Designing a minibinder against a response regulator receiver protein

The site on this response regulator receiver protein from Alphaproteobacteria poses a mixed chemical problem. Its helices and loops present nonpolar side chains alongside aspartates and lysines, so a binder has to cover a greasy surface while accommodating the charges around it.

Target sequence: MPEPLERILYLEDVQAIADLAVMALEDIAGFQVRHADRGAKALASLDSFRPQLCLFDVMVPDMDGPETLRQIRATAGHAGMPAIFITAKAQAHEQEKYAHMDILGVIAKPFDPISLGDTIREMWAKAGLGA

Starting binder, 74 residues: QSFNGGGKFKDLRELDKKMNKILKILDNLNKLYEDVKDNPDKDEEEAKILEEQISEYVELYRRIKRKYEEVEKQ

Folding the sequences together gives this model.
Amino acid sequence: MPEPLERILYLEDVQAIADLAVMALEDIAGFQVRHADRGAKALASLDSFRPQLCLFDVMVPDMDGPETLRQIRATAGHAGMPAIFITAKAQAHEQEKYAHMDILGVIAKPFDPISLGDTIREMWAKAGLGA
Amino acid sequence: QSFNGGGKFKDLRELDKKMNKILKILDNLNKLYEDVKDNPDKDEEEAKILEEQISEYVELYRRIKRKYEEVEKQ
Repeated sequence: MPEPLERILYLEDVQAIADLAVMALEDIAGFQVRHADRGAKALASLDSFRPQLCLFDVMVPDMDGPETLRQIRATAGHAGMPAIFITAKAQAHEQEKYAHMDILGVIAKPFDPISLGDTIREMWAKAGLGA
Repeated sequence: QSFNGGGKFKDLRELDKKMNKILKILDNLNKLYEDVKDNPDKDEEEAKILEEQISEYVELYRRIKRKYEEVEKQ
């Protein structure tokens, strides 16, 4: 049975940006969100939170979003972890850079808080992961 | 005495909570925007993205305020 998307691991290093995204994802879209401000914290959350989807900012200090995803997928039981990257519009070149990473898609910043959840659910559904 | 019952006032309270949360978020975003603009090495693209993100949340606030006013008139 396809599984509805409920639990999102969100990687964003800037707290003010994280607060607005969490509001859009939890209060408007109804997801359960675990926010991590660094890749190492995202990795540490895997067993306790058991995310279904990684929503990762590309530009994060120390360990960026793509490298964090690679390490998550190298962890036992998470090899096929679904992911969406969220990035600035002016980085179209970086979108091509991530095409090989088998991600559900890329969401541009700035995002519309009303439609963010619908966009994520559409990407999830197109990947055949749920209803 | 139960006219306008708890349903309406609960709805108004929830909308008010969302409006207040958005105002706090906007306050923090404006501070971040000012910090980025005041940086001698400022990133013009970062500043533009923040300005646009603030605009999206101002619009969200306006939509929730309109909903609040609609419920209030019921």

The binder meets the target with two helices. Every structure and binding effect described here comes from computation, and none is an experimental observation. Each round makes one or more swaps in the template, meaning the best binder so far.

Round 1. E52P replaces a helix 2 glutamate that rests on target P110. The swap is predicted to be severely damaging and is dropped. No reliable binding pose emerges, probably because proline lacks the backbone NH needed for helical hydrogen bonding.

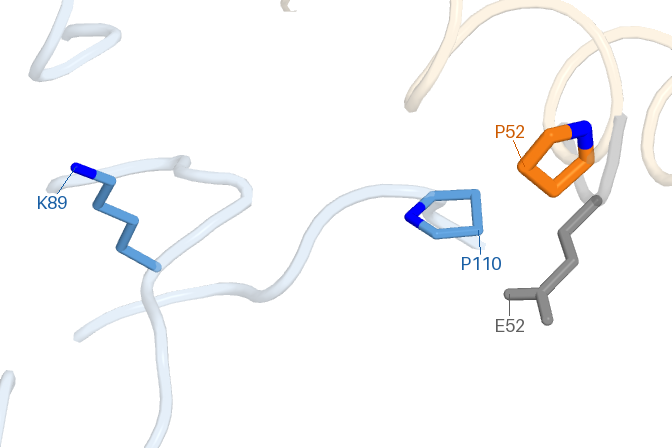
E52P near target K89 and P110, with the old side chain gray, the new one orange and target residues blue. The close-ups each come from a single predicted structure, whose polar contacts are dashed; the discussion ignores those that don't recur across predictions.

Round 2. I22Y puts tyrosine in place of a helix 1 isoleucine that touches target M23. The variant scores far below the template. Its placement is uncertain, but the large ring may not fit a space suited to isoleucine.

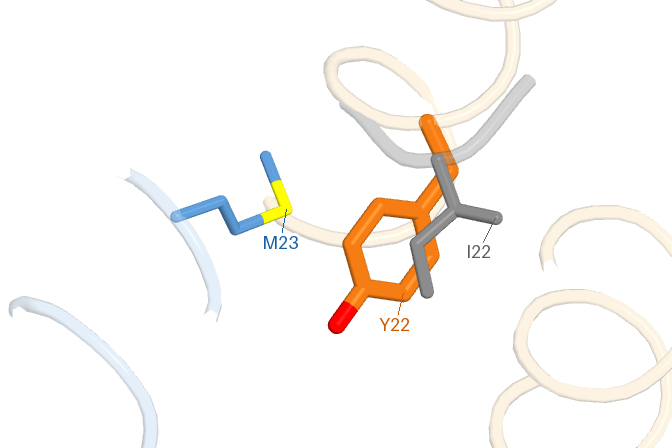
I22Y beside target M23.

Round 3. E56V removes a helix 2 carboxylate lying close to the like charge of target D112. This is predicted to weaken binding greatly, and no dependable complex is found. Any relief of repulsion seems outweighed, perhaps by valine's short reach and poorer fit to a helix.

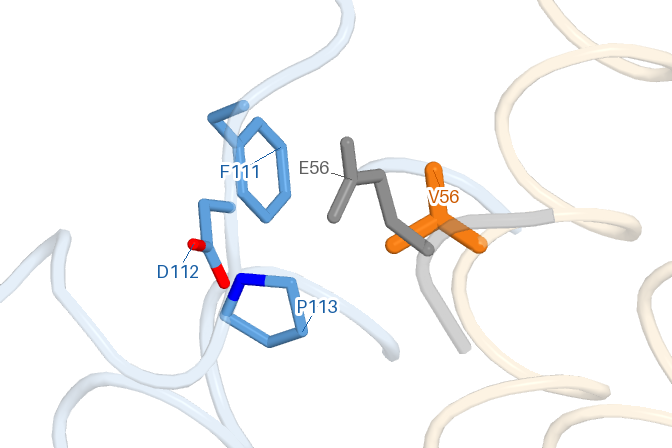
E56V with target F111, D112 and P113.

Round 4. Q53M and R63W change helix 2 together. Binder Q53 touches target L20, P110 and F111 and hydrogen-bonds to the F111 backbone, while binder R63 lies against target I114. The pair scores far below the template and has no trustworthy pose. Losing the hydrogen bond could contribute, but this round cannot separate the swaps.

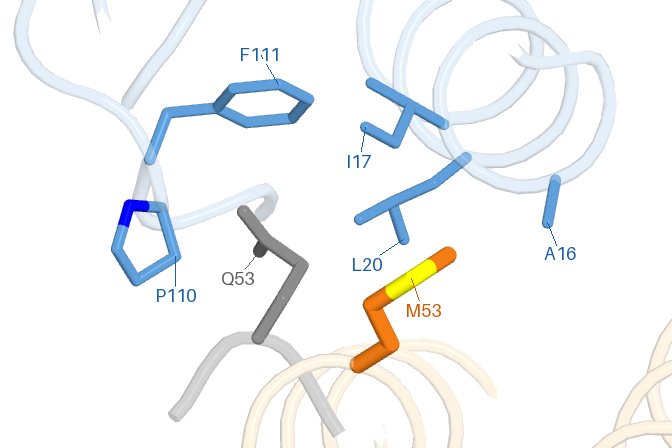
Q53M among target A16, I17, L20, P110 and F111.

Round 5. Q53L and R63W replace the same glutamine, bonded to target F111, and the same arginine, next to target I114. The combination is predicted to be advantageous and becomes the template. The binder shifts, setting L53 on target I17 and W63 on target I28 and I114. Binder K18 takes over from K21 in the salt bridge to target D27, binder E56 gains target L20 and P113, and binder I25 leaves target L20 and M23. The glutamine's hydrogen bond is evidently dispensable here. Alongside W63, leucine does much better than methionine, possibly because its shape suits the shifted pose, but tryptophan's own contribution is unknown.

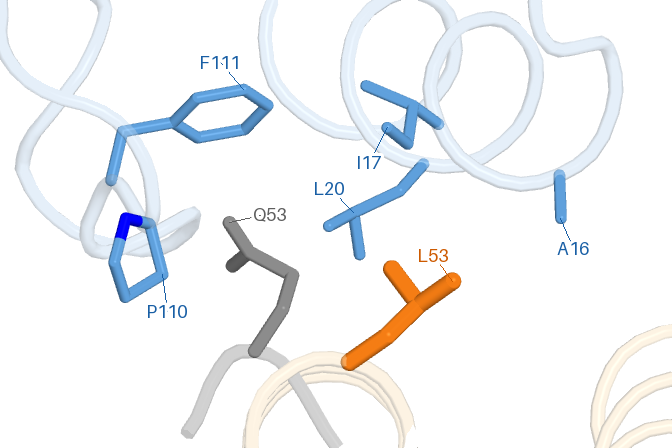
Q53L among target A16, I17, L20, P110 and F111.

Round 6. L60F enlarges a helix 2 leucine nestled against target L20, M23 and I28. The prediction is a large loss of binding. The binder cannot be placed with confidence, which suggests that the rigid ring fits this nonpolar patch poorly.

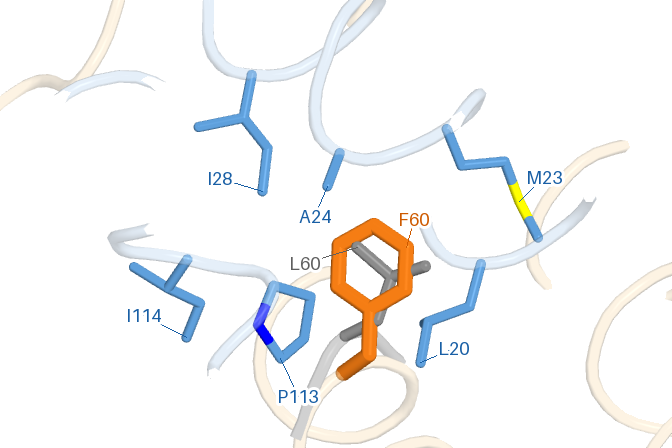
L60F with target L20, M23, A24, I28, P113 and I114.

Round 7. K18Y and E56F add an aromatic ring to each helix. Binder K18 forms a salt bridge with target D27, and binder E56 lies along target L20, P110 and P113. Together the swaps are predicted to be highly damaging, leaving no reliable pose. Lost charge pairing or crowding could be responsible, and neither swap can be blamed alone.

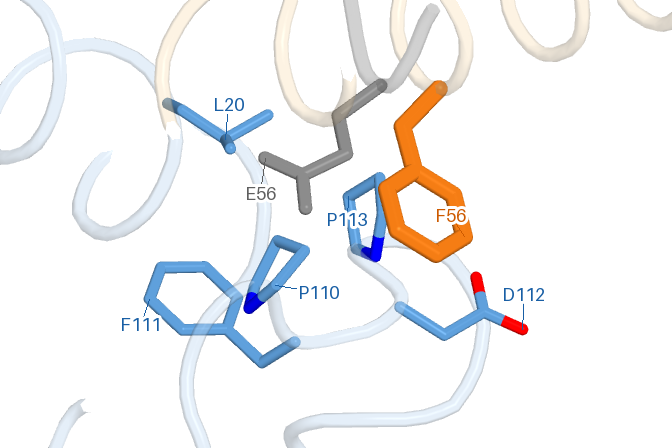
E56F with target L20 and P110 through P113.

Round 8. E59K reverses a negative charge on helix 2 near target D112. The swap is predicted to strengthen binding and is carried forward. K59 only grazes target D112, P113 and I114, so the benefit probably comes from removing repulsion, even though binder E56 now sits near D112.

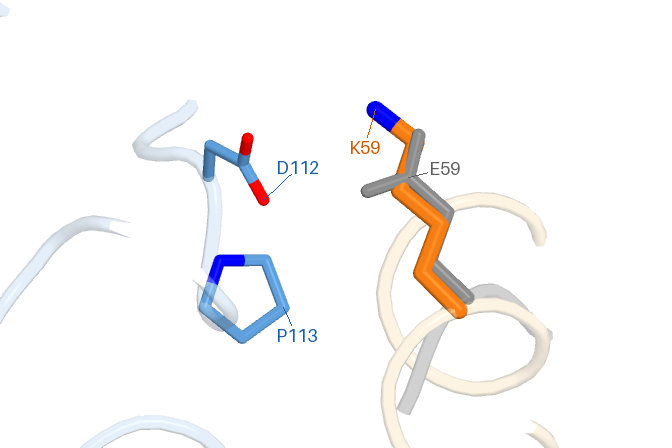
E59K beside target D112 and P113.

Round 9. L60F returns on the template carrying K59, where the leucine still touches target L20, M23 and I28. It scores below the template. This time a pose is available: F60 keeps those partners and adds target A24 and P113. Binder K59 pairs with target D112 and touches I114, while binder E56 loses target L20. Despite its wider contact, the ring may disturb how neighbouring side chains settle.

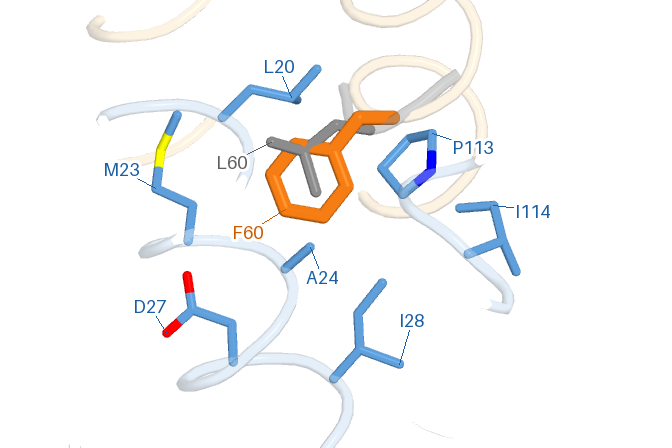
L60F with target L20, M23, A24, D27, I28, P113 and I114.

Round 10. I49F changes a helix 2 isoleucine that has no persistent target contact in the template. The variant scores far above the template and replaces it. F49 reaches target I17, K109 and P110, plausibly covering nonpolar surface that isoleucine leaves open. Salt bridges form from binder K21 to target D19 and from binder E52 to target K89. Binder I25 also meets target D19, while binder L53 releases target I17.

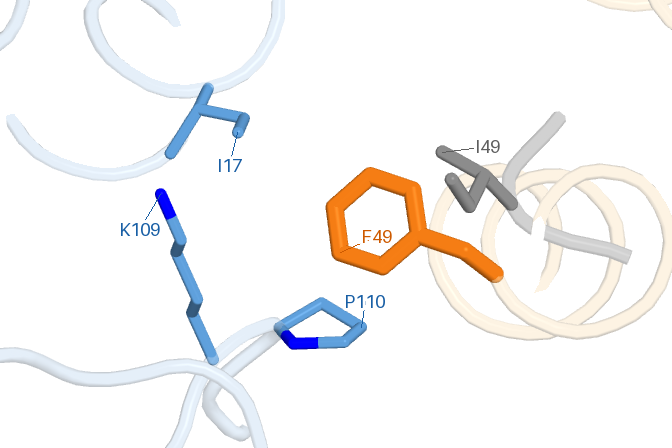
I49F with target I17, K109 and P110.

Round 11. E14R reverses the charge of a helix 1 residue with no lasting target partner. It is predicted to be tolerated, without real gain, and is not kept. R14 forms a salt bridge with target D27, and binder E45 replaces E52 opposite target K89. The new pair may add little because binder K18 already engages D27.

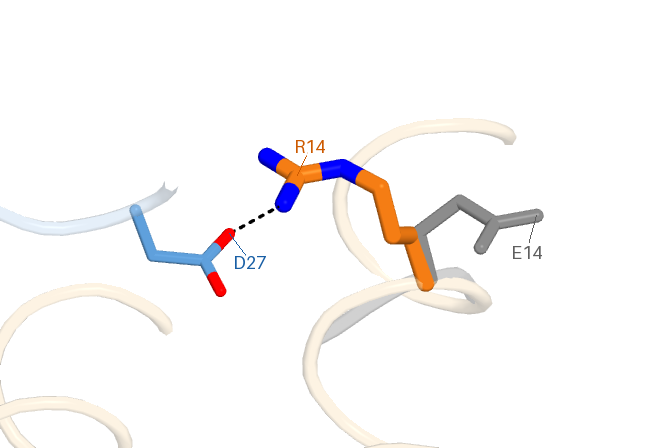
E14R beside target D27.

Round 12. F49E exchanges the ring lying on target I17, K109 and P110 for an acidic side chain. Binding is predicted to weaken. E49 finds no stable contact, even with K109. Binder L53 returns to target I17, binder E52 loses target K89, and binder E56 loses target P110 and F111. This supports the idea that the ring seats this stretch of helix 2.

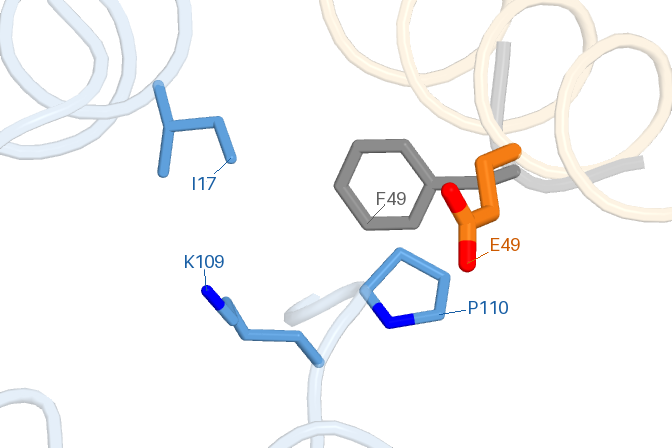
F49E with target I17, K109 and P110.

Round 13. E52D shortens the acid that pairs with target K89 and touches P110. The variant scores level with the template, which stays. D52 preserves both interactions, so either length appears adequate to position the charge.

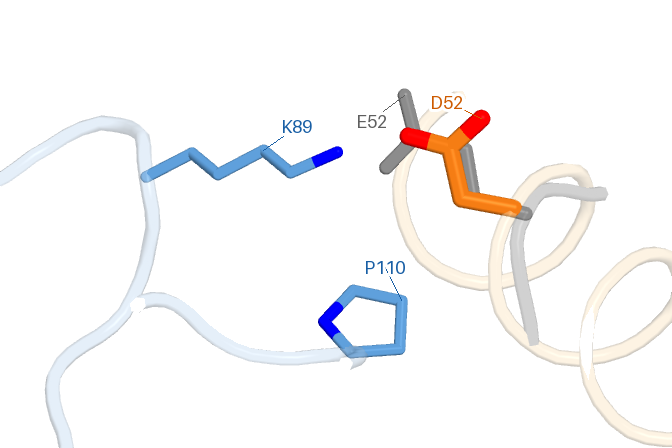
E52D near target K89 and P110.

Round 14. E56G and K67R both alter helix 2. Binder E56 contacts target L20, P110, F111 and P113 near D112, whereas binder K67 has no regular partner. The pair is predicted to be damaging. G56 only brushes target L20 and P113, and R67 remains unengaged. Binder L60 loses target P113, though binder L53, Y57 and K59 pick up contacts. Glycine's flexibility and missing side chain are the likelier cause, but its effect is not isolated.

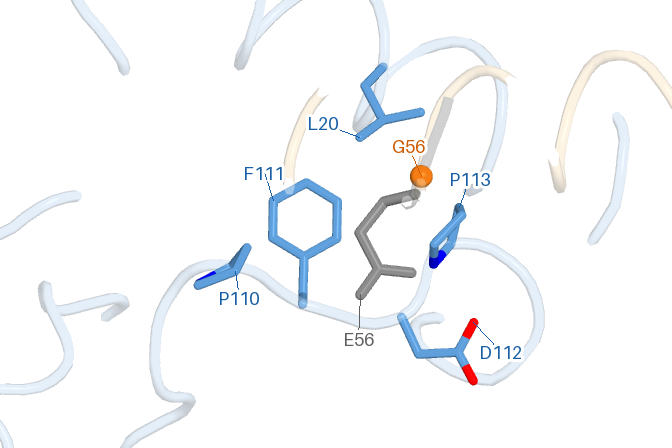
E56G with target L20 and P110 through P113.

Round 15. Y57L replaces a helix 2 tyrosine that sits against target A16 and L20 and hydrogen-bonds to their backbone. The swap is predicted to weaken binding sharply, and no credible pose remains. Leucine offers neither the ring nor the hydroxyl, and either loss could matter.

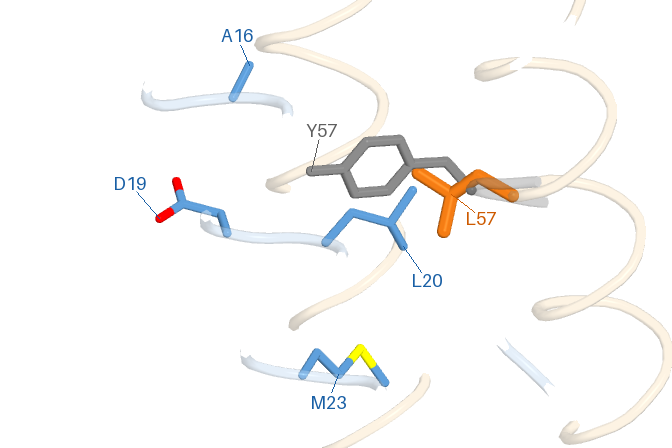
Y57L with target A16, D19, L20 and M23.

Round 16. K59L and I64Y come together on helix 2. Binder K59 skims target D112, P113 and I114, while binder I64 makes no consistent contact. The pair is predicted to be neutral and is not adopted. L59 stays as marginal as the lysine, and Y64 meets target M23 and hydrogen-bonds to D27. Losses elsewhere may offset this: binder K18 no longer packs against target D27, binder F49 leaves target K109, and binder E52 leaves target K89.

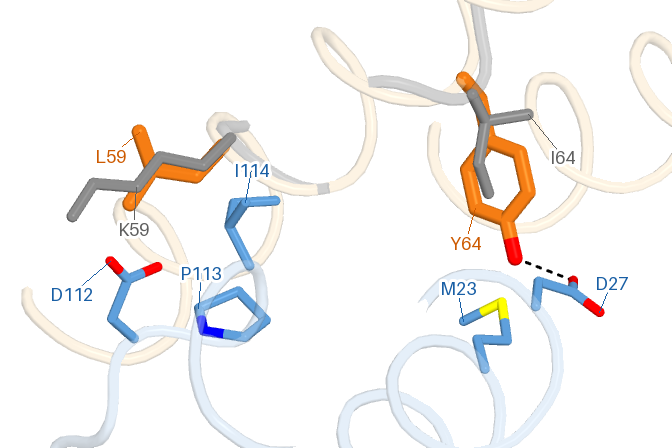
K59L and I64Y with target M23, D27, D112, P113 and I114.

Round 17. I22L moves the branch point of the side chain touching target M23. This design scores below the template. L22 still meets M23, as binder K21 now does, and binder I64 reaches target D27. These contacts do not explain the decline.

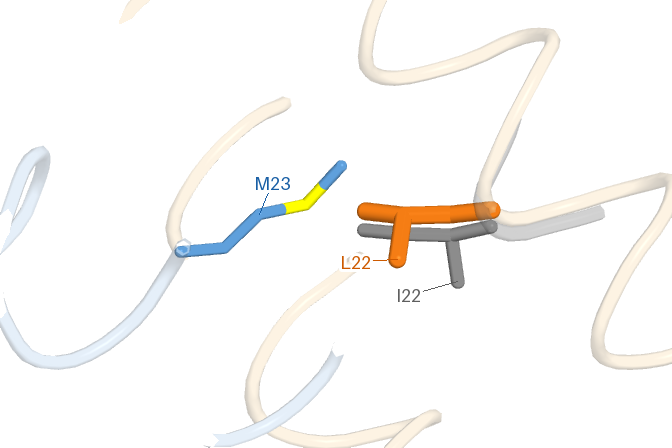
I22L beside target M23.

Round 18. E56D shortens the glutamate spanning target L20, P110, F111 and P113. The predicted effect is damaging. D56 keeps only L20 and P113, and binder F49, E52 and L60 lose target K109, K89 and P113 respectively. Since the charge is unchanged, reach probably matters, consistent with the valine and glycine variants.

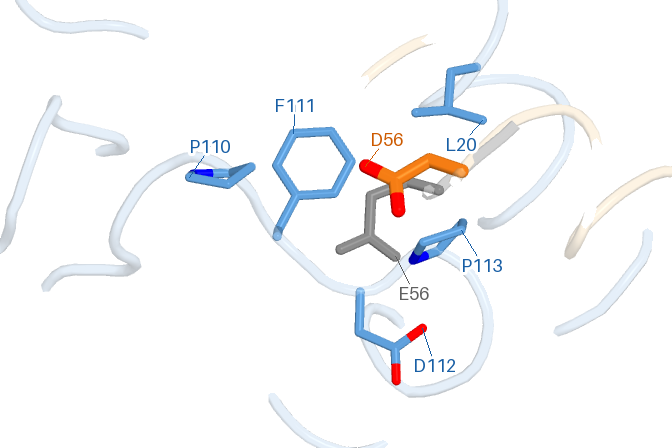
E56D with target L20 and P110 through P113.

Round 19. L53I replaces the leucine resting on target P110 with its isomer. It is predicted to weaken binding and is discarded. I53 contacts target A16 and I17 instead, binder K21 and I25 lose target D19, and binder F49 loses target K109. Branching next to the backbone may nudge the helices out of their preferred seating.

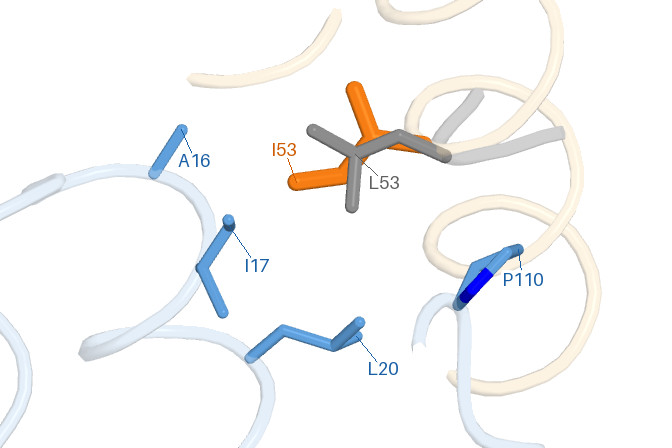
L53I with target A16, I17, L20 and P110.

The best design overall is the template from round 10, carrying I49F, Q53L, E59K and R63W. It scores far above the starting binder, and its interface is predicted with confidence.

Final sequence: QSFNGGGKFKDLRELDKKMNKILKILDNLNKLYEDVKDNPDKDEEEAKFLEELISEYVKLYRWIKRKYEEVEKQ

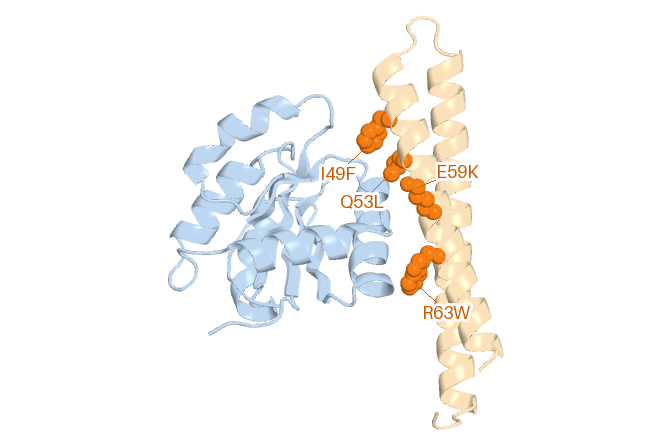
The final complex, with the target pale blue, the binder pale orange and side chains that differ from the start as orange spheres.

For this target, the predictions favor a helix 2 that covers the nonpolar surface with closely fitted side chains. Binder position 49 wants a ring such as phenylalanine over target I17, K109 and P110. Position 56 wants glutamate's reach along the target's P110 to P113 loop, position 57 a tyrosine against target A16 and L20, and position 60 a leucine among target L20, M23 and I28. Leucine at binder 53 and tryptophan at 63 are favored as a pair, and on helix 1, isoleucine at 22 best suits target M23.

Around that core, the models place binder K18 opposite target D27, binder K21 opposite target D19, and either acid at binder 52 opposite target K89. They prefer lysine to glutamate at binder 59, near target D112. The binder changes to avoid are proline at 52, an acid at 49, shorter side chains at 56, leucine at 57, and aromatic bulk at 22 or 60. Even exchanging leucine and isoleucine at 22 or 53 carries a predicted cost, and an extra contact or salt bridge does not by itself improve predicted binding.